The target is an anti-sigma B factor antagonist from an unclassified Streptomyces, and the sequence shown may be one domain of the protein.

Target sequence: MMASGVPAGAGITRSMPAGPLWLIGLRGDFDADSVEPVREQIAEALAATARPVVFDLSRLTFCDSQLLSVLLSAAVRRPVALIGCPPPVRRLLEITGTGHVLPALPALDDAIARLAPQS

Its site combines a helical stretch bearing S65, L68, S69, L72, S73 and V76 with another bearing L92, I95 and T96, followed by a loop that includes G97, H100 and V101. The binder is a 92-residue minibinder that meets this surface with helices 1 and 3.

Starting binder: MSEEEEENREQGRIYAEIFEHFLRRVPREYLDEDVRRQIDAAERWLERNRDGGYDAAEVYRRFERLLALVLYFLQAGRRRRRRRRRRRRRRR

Computed backbone of the complex, before any changes:
Amino acid sequence: MMASGVPAGAGITRSMPAGPLWLIGLRGDFDADSVEPVREQIAEALAATARPVVFDLSRLTFCDSQLLSVLLSAAVRRPVALIGCPPPVRRLLEITGTGHVLPALPALDDAIARLAPQS
Amino acid sequence: MSEEEEENREQGRIYAEIFEHFLRRVPREYLDEDVRRQIDAAERWLERNRDGGYDAAEVYRRFERLLALVLYFLQAGRRRRRRRRRRRRRRR
């Protein structure tokens, strides 16, 4: 068991259906040294499902341009939303002006309401 | 053009639109001349290629690189850190 205060590299905590969406949970510290395996896992999930994606960012400890690049590459392919954004992520979205393609929403139900196809 | 090429061009167009939006919002007054020149070059590249279409991987690579550079500069004061690498690693 690792201590929760010890920094860990980037990781995926979940990749699973969540109603009409696909939920991907992210954790840890997204920097250049740790991002590539996660980028690959996300690409695999996007290839396996056509559902809009919601990213749960509640377990992130740090983020930089690498996280943003990963999220934007998904947003180009399909509708996405973010939930659980910690304050550093919110500031990153503000600074970069990318919140219009990466909407930060309060909870999963909000993401479902925003992204689910309506017949 | 094949379906794959058409999808690539559409993804490239969307990425370029995001990239252009980012470049318009960057607070250039806080960036040094070299970074500003790179922003200008990116804007010119986007303009030159708008009519002929964009390869998605190429736009993604250019955007990612410039994004990392701009964020590094804008966040430098916050990271100030720590130049105390000694203070943290070496107590003595």

All structures and outcomes here are predictions from a model, and none has been tested in the laboratory. Each round edits the binder and compares the result with the baseline, the best design so far.

Round 1. Is the Q11I variant worth pursuing for binding?

Prediction: No, it is expected to bind worse. In the baseline, Q11 on binder helix 1 rests against the target's V76. Isoleucine might seem a natural partner for valine, but the variant cannot be placed on the target with confidence, leaving no reliable contacts to explain the loss. The baseline keeps Q11.

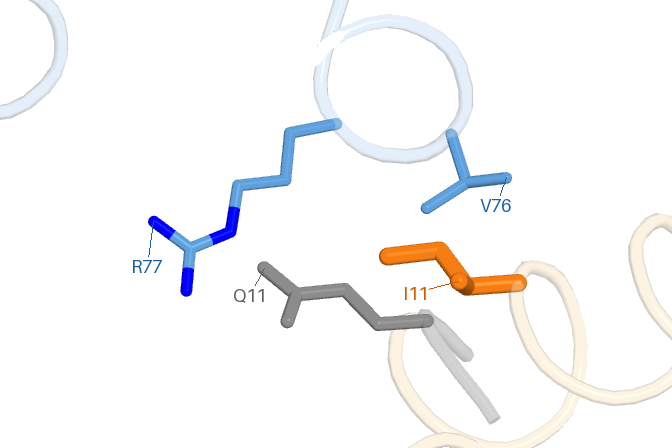
Q11I beside target V76 and R77, with the old side chain in gray, the new one in orange and target residues in blue. Only one of the repeated predictions is pictured each time, with dashes for its possible hydrogen bonds; some don't hold up in repeat predictions, and the text doesn't count them.

Round 2. What is the verdict on H21I?

Prediction: Neutral. H21, on binder helix 1, hydrogen-bonds to the backbone of target G97 and lies against target H100. Isoleucine keeps the H100 contact but cannot make the hydrogen bond, and the salt bridge from binder E64 to target R39 also disappears. This design seems to tolerate both losses, but nothing is gained, so H21 stays.

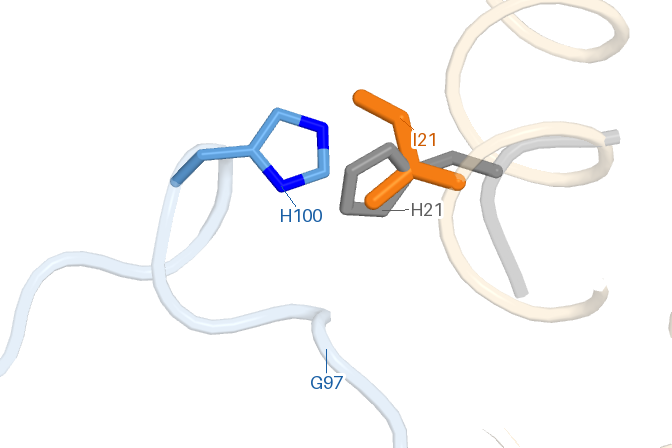
H21I with target G97 and H100.

Round 3. What does R78T mean for binding to the target?

Prediction: Essentially unaltered binding. R78, in a binder loop, sits near the target's R91, putting like charges close together. Threonine removes that pairing and makes no lasting contact of its own. Any repulsion was probably mild, as it can be between flexible, exposed side chains. The edit is not kept.

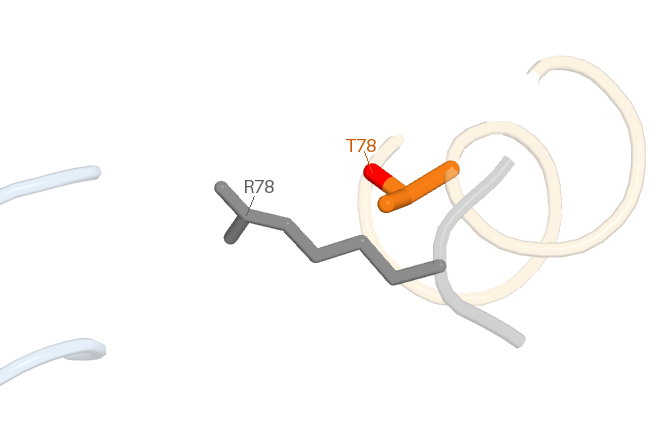
R78T, with the old binder laid onto the new pose and no target residue close enough to draw.

Round 4. Does Q75F merit pursuing for binding?

Prediction: Yes, it is modelled to bind far better. Q75, on binder helix 3, has no steady contact with the target, whereas phenylalanine reaches target I95. Binder H21 also gains packing against target G97. The ring plausibly covers a hydrophobic patch that the polar glutamine left unused. Q75F enters the baseline.

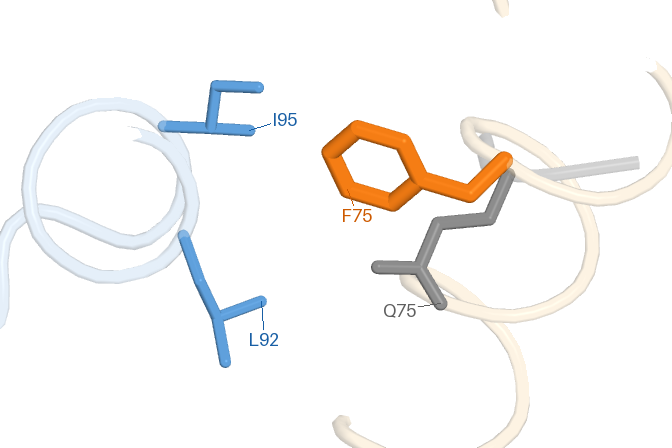
Q75F with target L92 and I95.

Round 5. How is Y15W judged?

Prediction: Beneficial. In the current baseline, Y15 on binder helix 1 lies against target S73 and V76. Tryptophan keeps these contacts and adds target L72, suggesting that its broader ring covers this helical face more fully. The gain comes even though binder Y60 loses its packing on target S73, and binder E64 its packing on target S69. Y15W is carried forward.

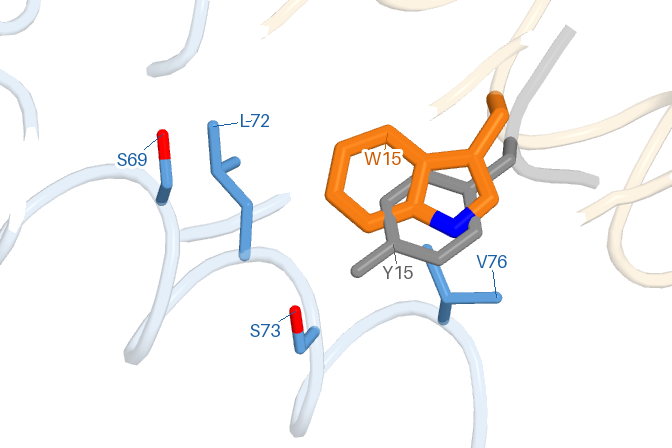
Y15W with target S69, L72, S73 and V76.

Round 6. What is the binding consequence of F63A?

Prediction: Greatly reduced binding. F63, on binder helix 3, packs against target L72. With only alanine's methyl group there, the model finds no convincing arrangement of the complex. Removing the ring probably leaves a hollow beside the leucine, and it may also loosen the binder's own helical packing. F63 remains.

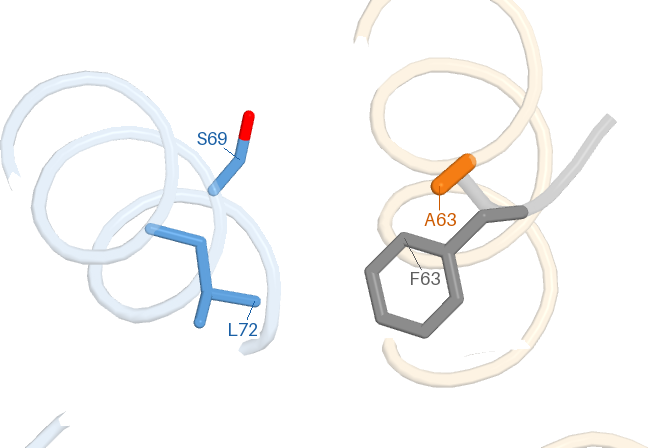
F63A with target S69 and L72.

Round 7. Is the variant combining R25V and Y60K worth pursuing?

Prediction: Yes, it is expected to bind better. On binder helix 1, R25 hydrogen-bonds to the backbone of target E94 and lies against target T96 and G97. Valine retains only the T96 contact. On helix 3, Y60 packs against target S69, while lysine merely grazes S69 and target S73.

Meanwhile, binder E64 gains a hydrogen bond and packing with S69, perhaps because the tyrosine ring no longer takes up that space. The edits arrive together, so neither can be given the credit. Both join the baseline.

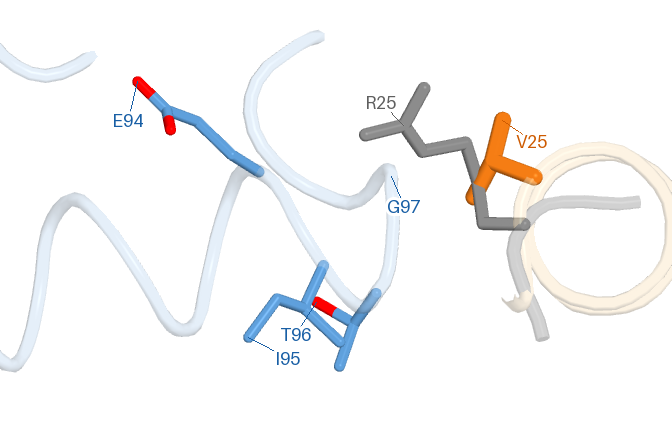
R25V with target E94, I95, T96 and G97.

Round 8. What is the verdict on F73E together with R82A?

Prediction: Neutral. Binder positions 73, on helix 3, and 82, in a loop, have no sustained contact with the target before or after the edits. Elsewhere, binder K60 comes near the like charge of target R39, with no evident net cost. The pair is not adopted.

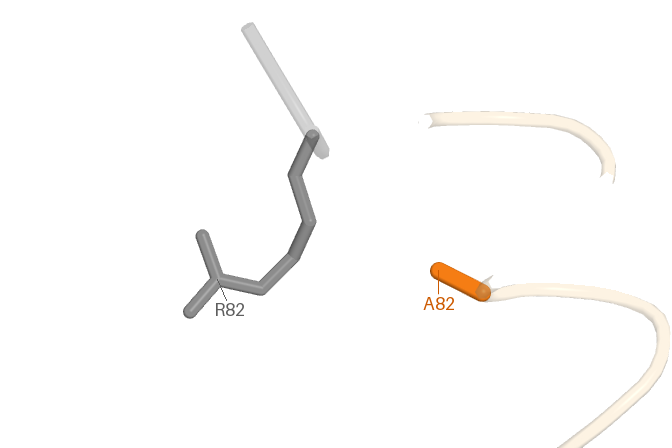
R82A, with the old binder laid onto the new pose and no target residue within drawing range.

Round 9. What does H21I do to binding on the current baseline?

Prediction: Sharply reduced binding. Binder H21 now packs against both G97 and H100 of the target, and still hydrogen-bonds to the G97 backbone. With isoleucine, the binder has no dependable placement on the target.

The same edit was neutral in round 2, so its effect depends on the rest of the design. One possibility is that, with neighbouring R25 replaced, the binder relies more on position 21 to fit the target loop. The contacts cannot settle this. H21 is retained.

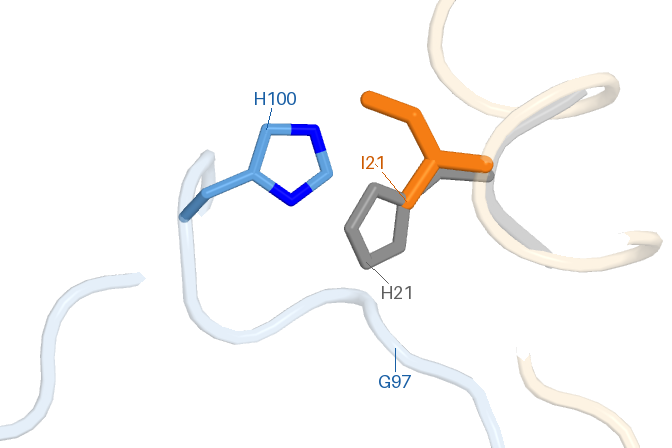
H21I with target G97 and H100, the variant laid onto the earlier design's pose.

Round 10. Is L71V worth taking further?

Prediction: Not for binding, which is about the same. L71, on binder helix 3, touches target S65, L92 and T96. The shorter valine keeps S65 and L92 but loses T96. Binder F75, whose contact with target I95 comes and goes between models, packs there in this variant and may compensate. The baseline keeps leucine.

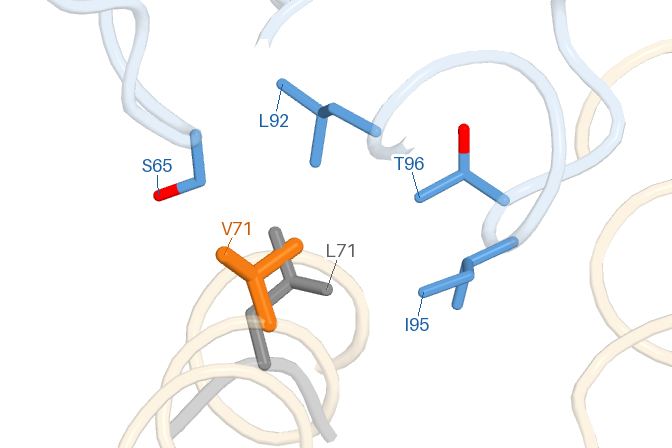
L71V with target S65, L92, I95 and T96.

Round 11. How does R65V fare?

Prediction: Neutral. Binder position 65 is on helix 3, but neither arginine nor valine engages the target steadily from there. That probably explains why removing the charge matters so little. R65 stays.

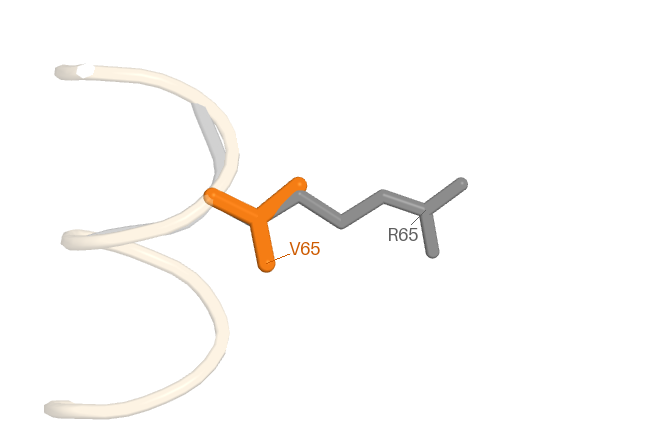
R65V, with no target residue near enough to draw.

Round 12. How does I14V affect binding to the target?

Prediction: Binding is largely unaltered. I14, on binder helix 1, rests on target V76, and so does valine. Both side chains are branched and hydrophobic, and isoleucine's extra carbon appears dispensable for this contact. The baseline is unchanged.

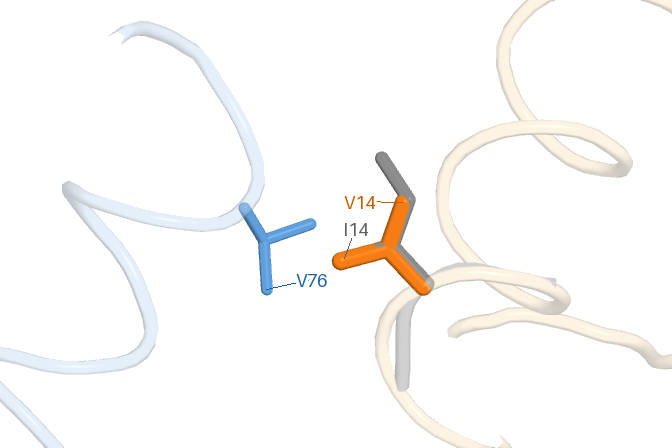
I14V with target V76.

Round 13. Is the I18A variant worth pursuing for binding?

Prediction: No, it is modelled to bind far worse. I18, on binder helix 1, spans target L72 in the helix and V101 in the loop. Alanine loses L72 and only brushes target H100 and V101. It seems too small to fill the space between these hydrophobic side chains, so I18 is kept.

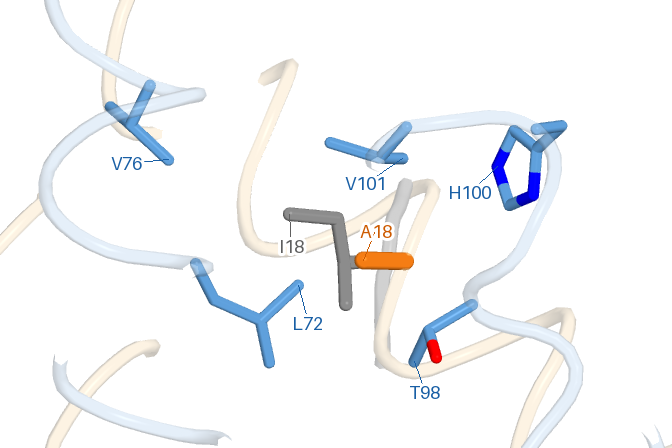
I18A with target L72, V76, T98, H100 and V101.

Round 14. What is the verdict on D34R combined with R65V?

Prediction: Neutral. Neither binder position 34, on helix 2, nor 65, on helix 3, holds a contact with the target in either design. Binder F75 again settles against target I95, without a clear benefit. As R65V alone was also neutral, the charge reversal at 34 appears to add little. Neither edit is carried forward.

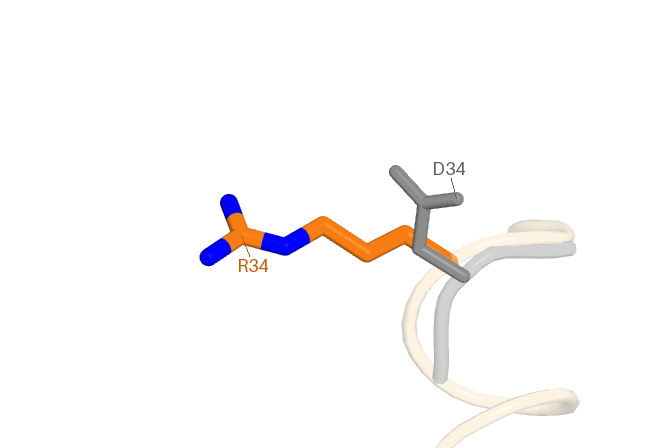
D34R, with no target residue close enough to show.

Round 15. What follows for binding from L74I?

Prediction: Little or no change. L74, on binder helix 3, only skims target I95, and isoleucine does the same. Moving the side chain's branch point brings no closer packing at this edge of the interface. L74 remains.

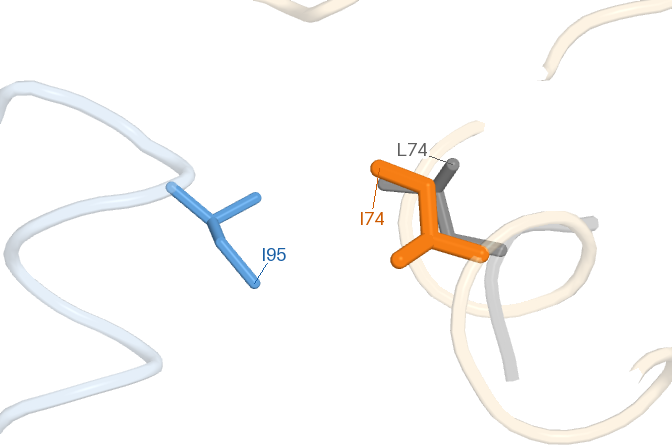
L74I with target I95.

Round 16. Does H21Q deserve pursuing for binding?

Prediction: Not for binding, which is roughly unchanged. Glutamine at binder position 21 preserves the packing against target G97 and H100, though not histidine's hydrogen bond to the G97 backbone. Loss of that bond alone is therefore unlikely to explain round 9. Fit against the loop, or a polar side chain, may matter more on this baseline. H21 stays.

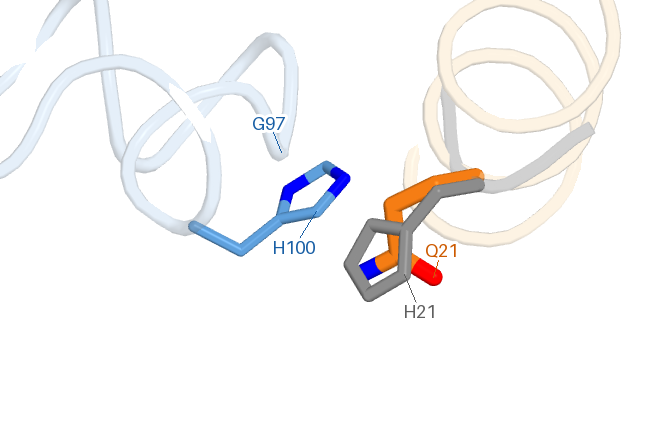
H21Q with target G97 and H100.

The best design overall is the baseline from round 7, carrying Y15W, R25V, Y60K and Q75F. It is predicted to bind far better than the starting binder, and its interface is modelled with confidence.

Final binder: MSEEEEENREQGRIWAEIFEHFLRVVPREYLDEDVRRQIDAAERWLERNRDGGYDAAEVKRRFERLLALVLYFLFAGRRRRRRRRRRRRRRR

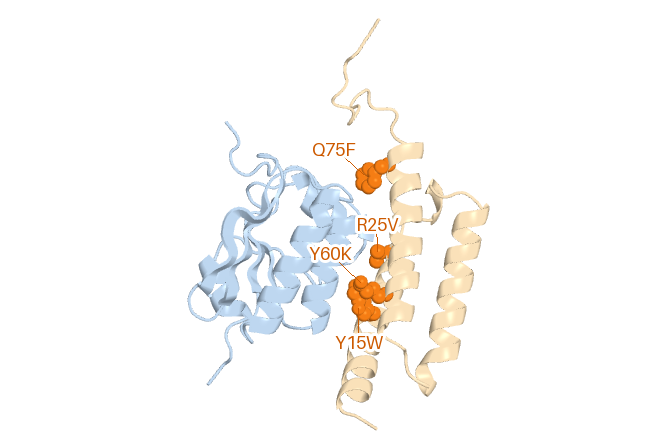
The whole final complex, with the target in pale blue, the binder in pale orange and side chains that differ from the start as orange spheres.

For this target, the predictions favor substantial hydrophobic side chains around its L72, V76 and V101. The binder supplies these through W15, I18 and F63. Tryptophan is preferred to tyrosine at 15, while alanine at 18 or 63 is the clearest thing to avoid. They also favor phenylalanine over glutamine at binder position 75, near target I95, although that contact is not steady in the final model.

Binder F22, V25, L67 and L71 provide nonpolar packing around target T96, and binder E64 hydrogen-bonds to target S69. V25 and K60 are supported only as a pair, and positions 22, 64 and 67 were never edited. Valine is tolerated at 14 and 71.

More hydrophobicity is not always favored. Binder position 11 does better with glutamine than isoleucine, and position 21, against the target's G97 and H100, accepts histidine or glutamine but not isoleucine in the final design. The charge changes tried at binder positions with no steady packing on the target offer no predicted gain.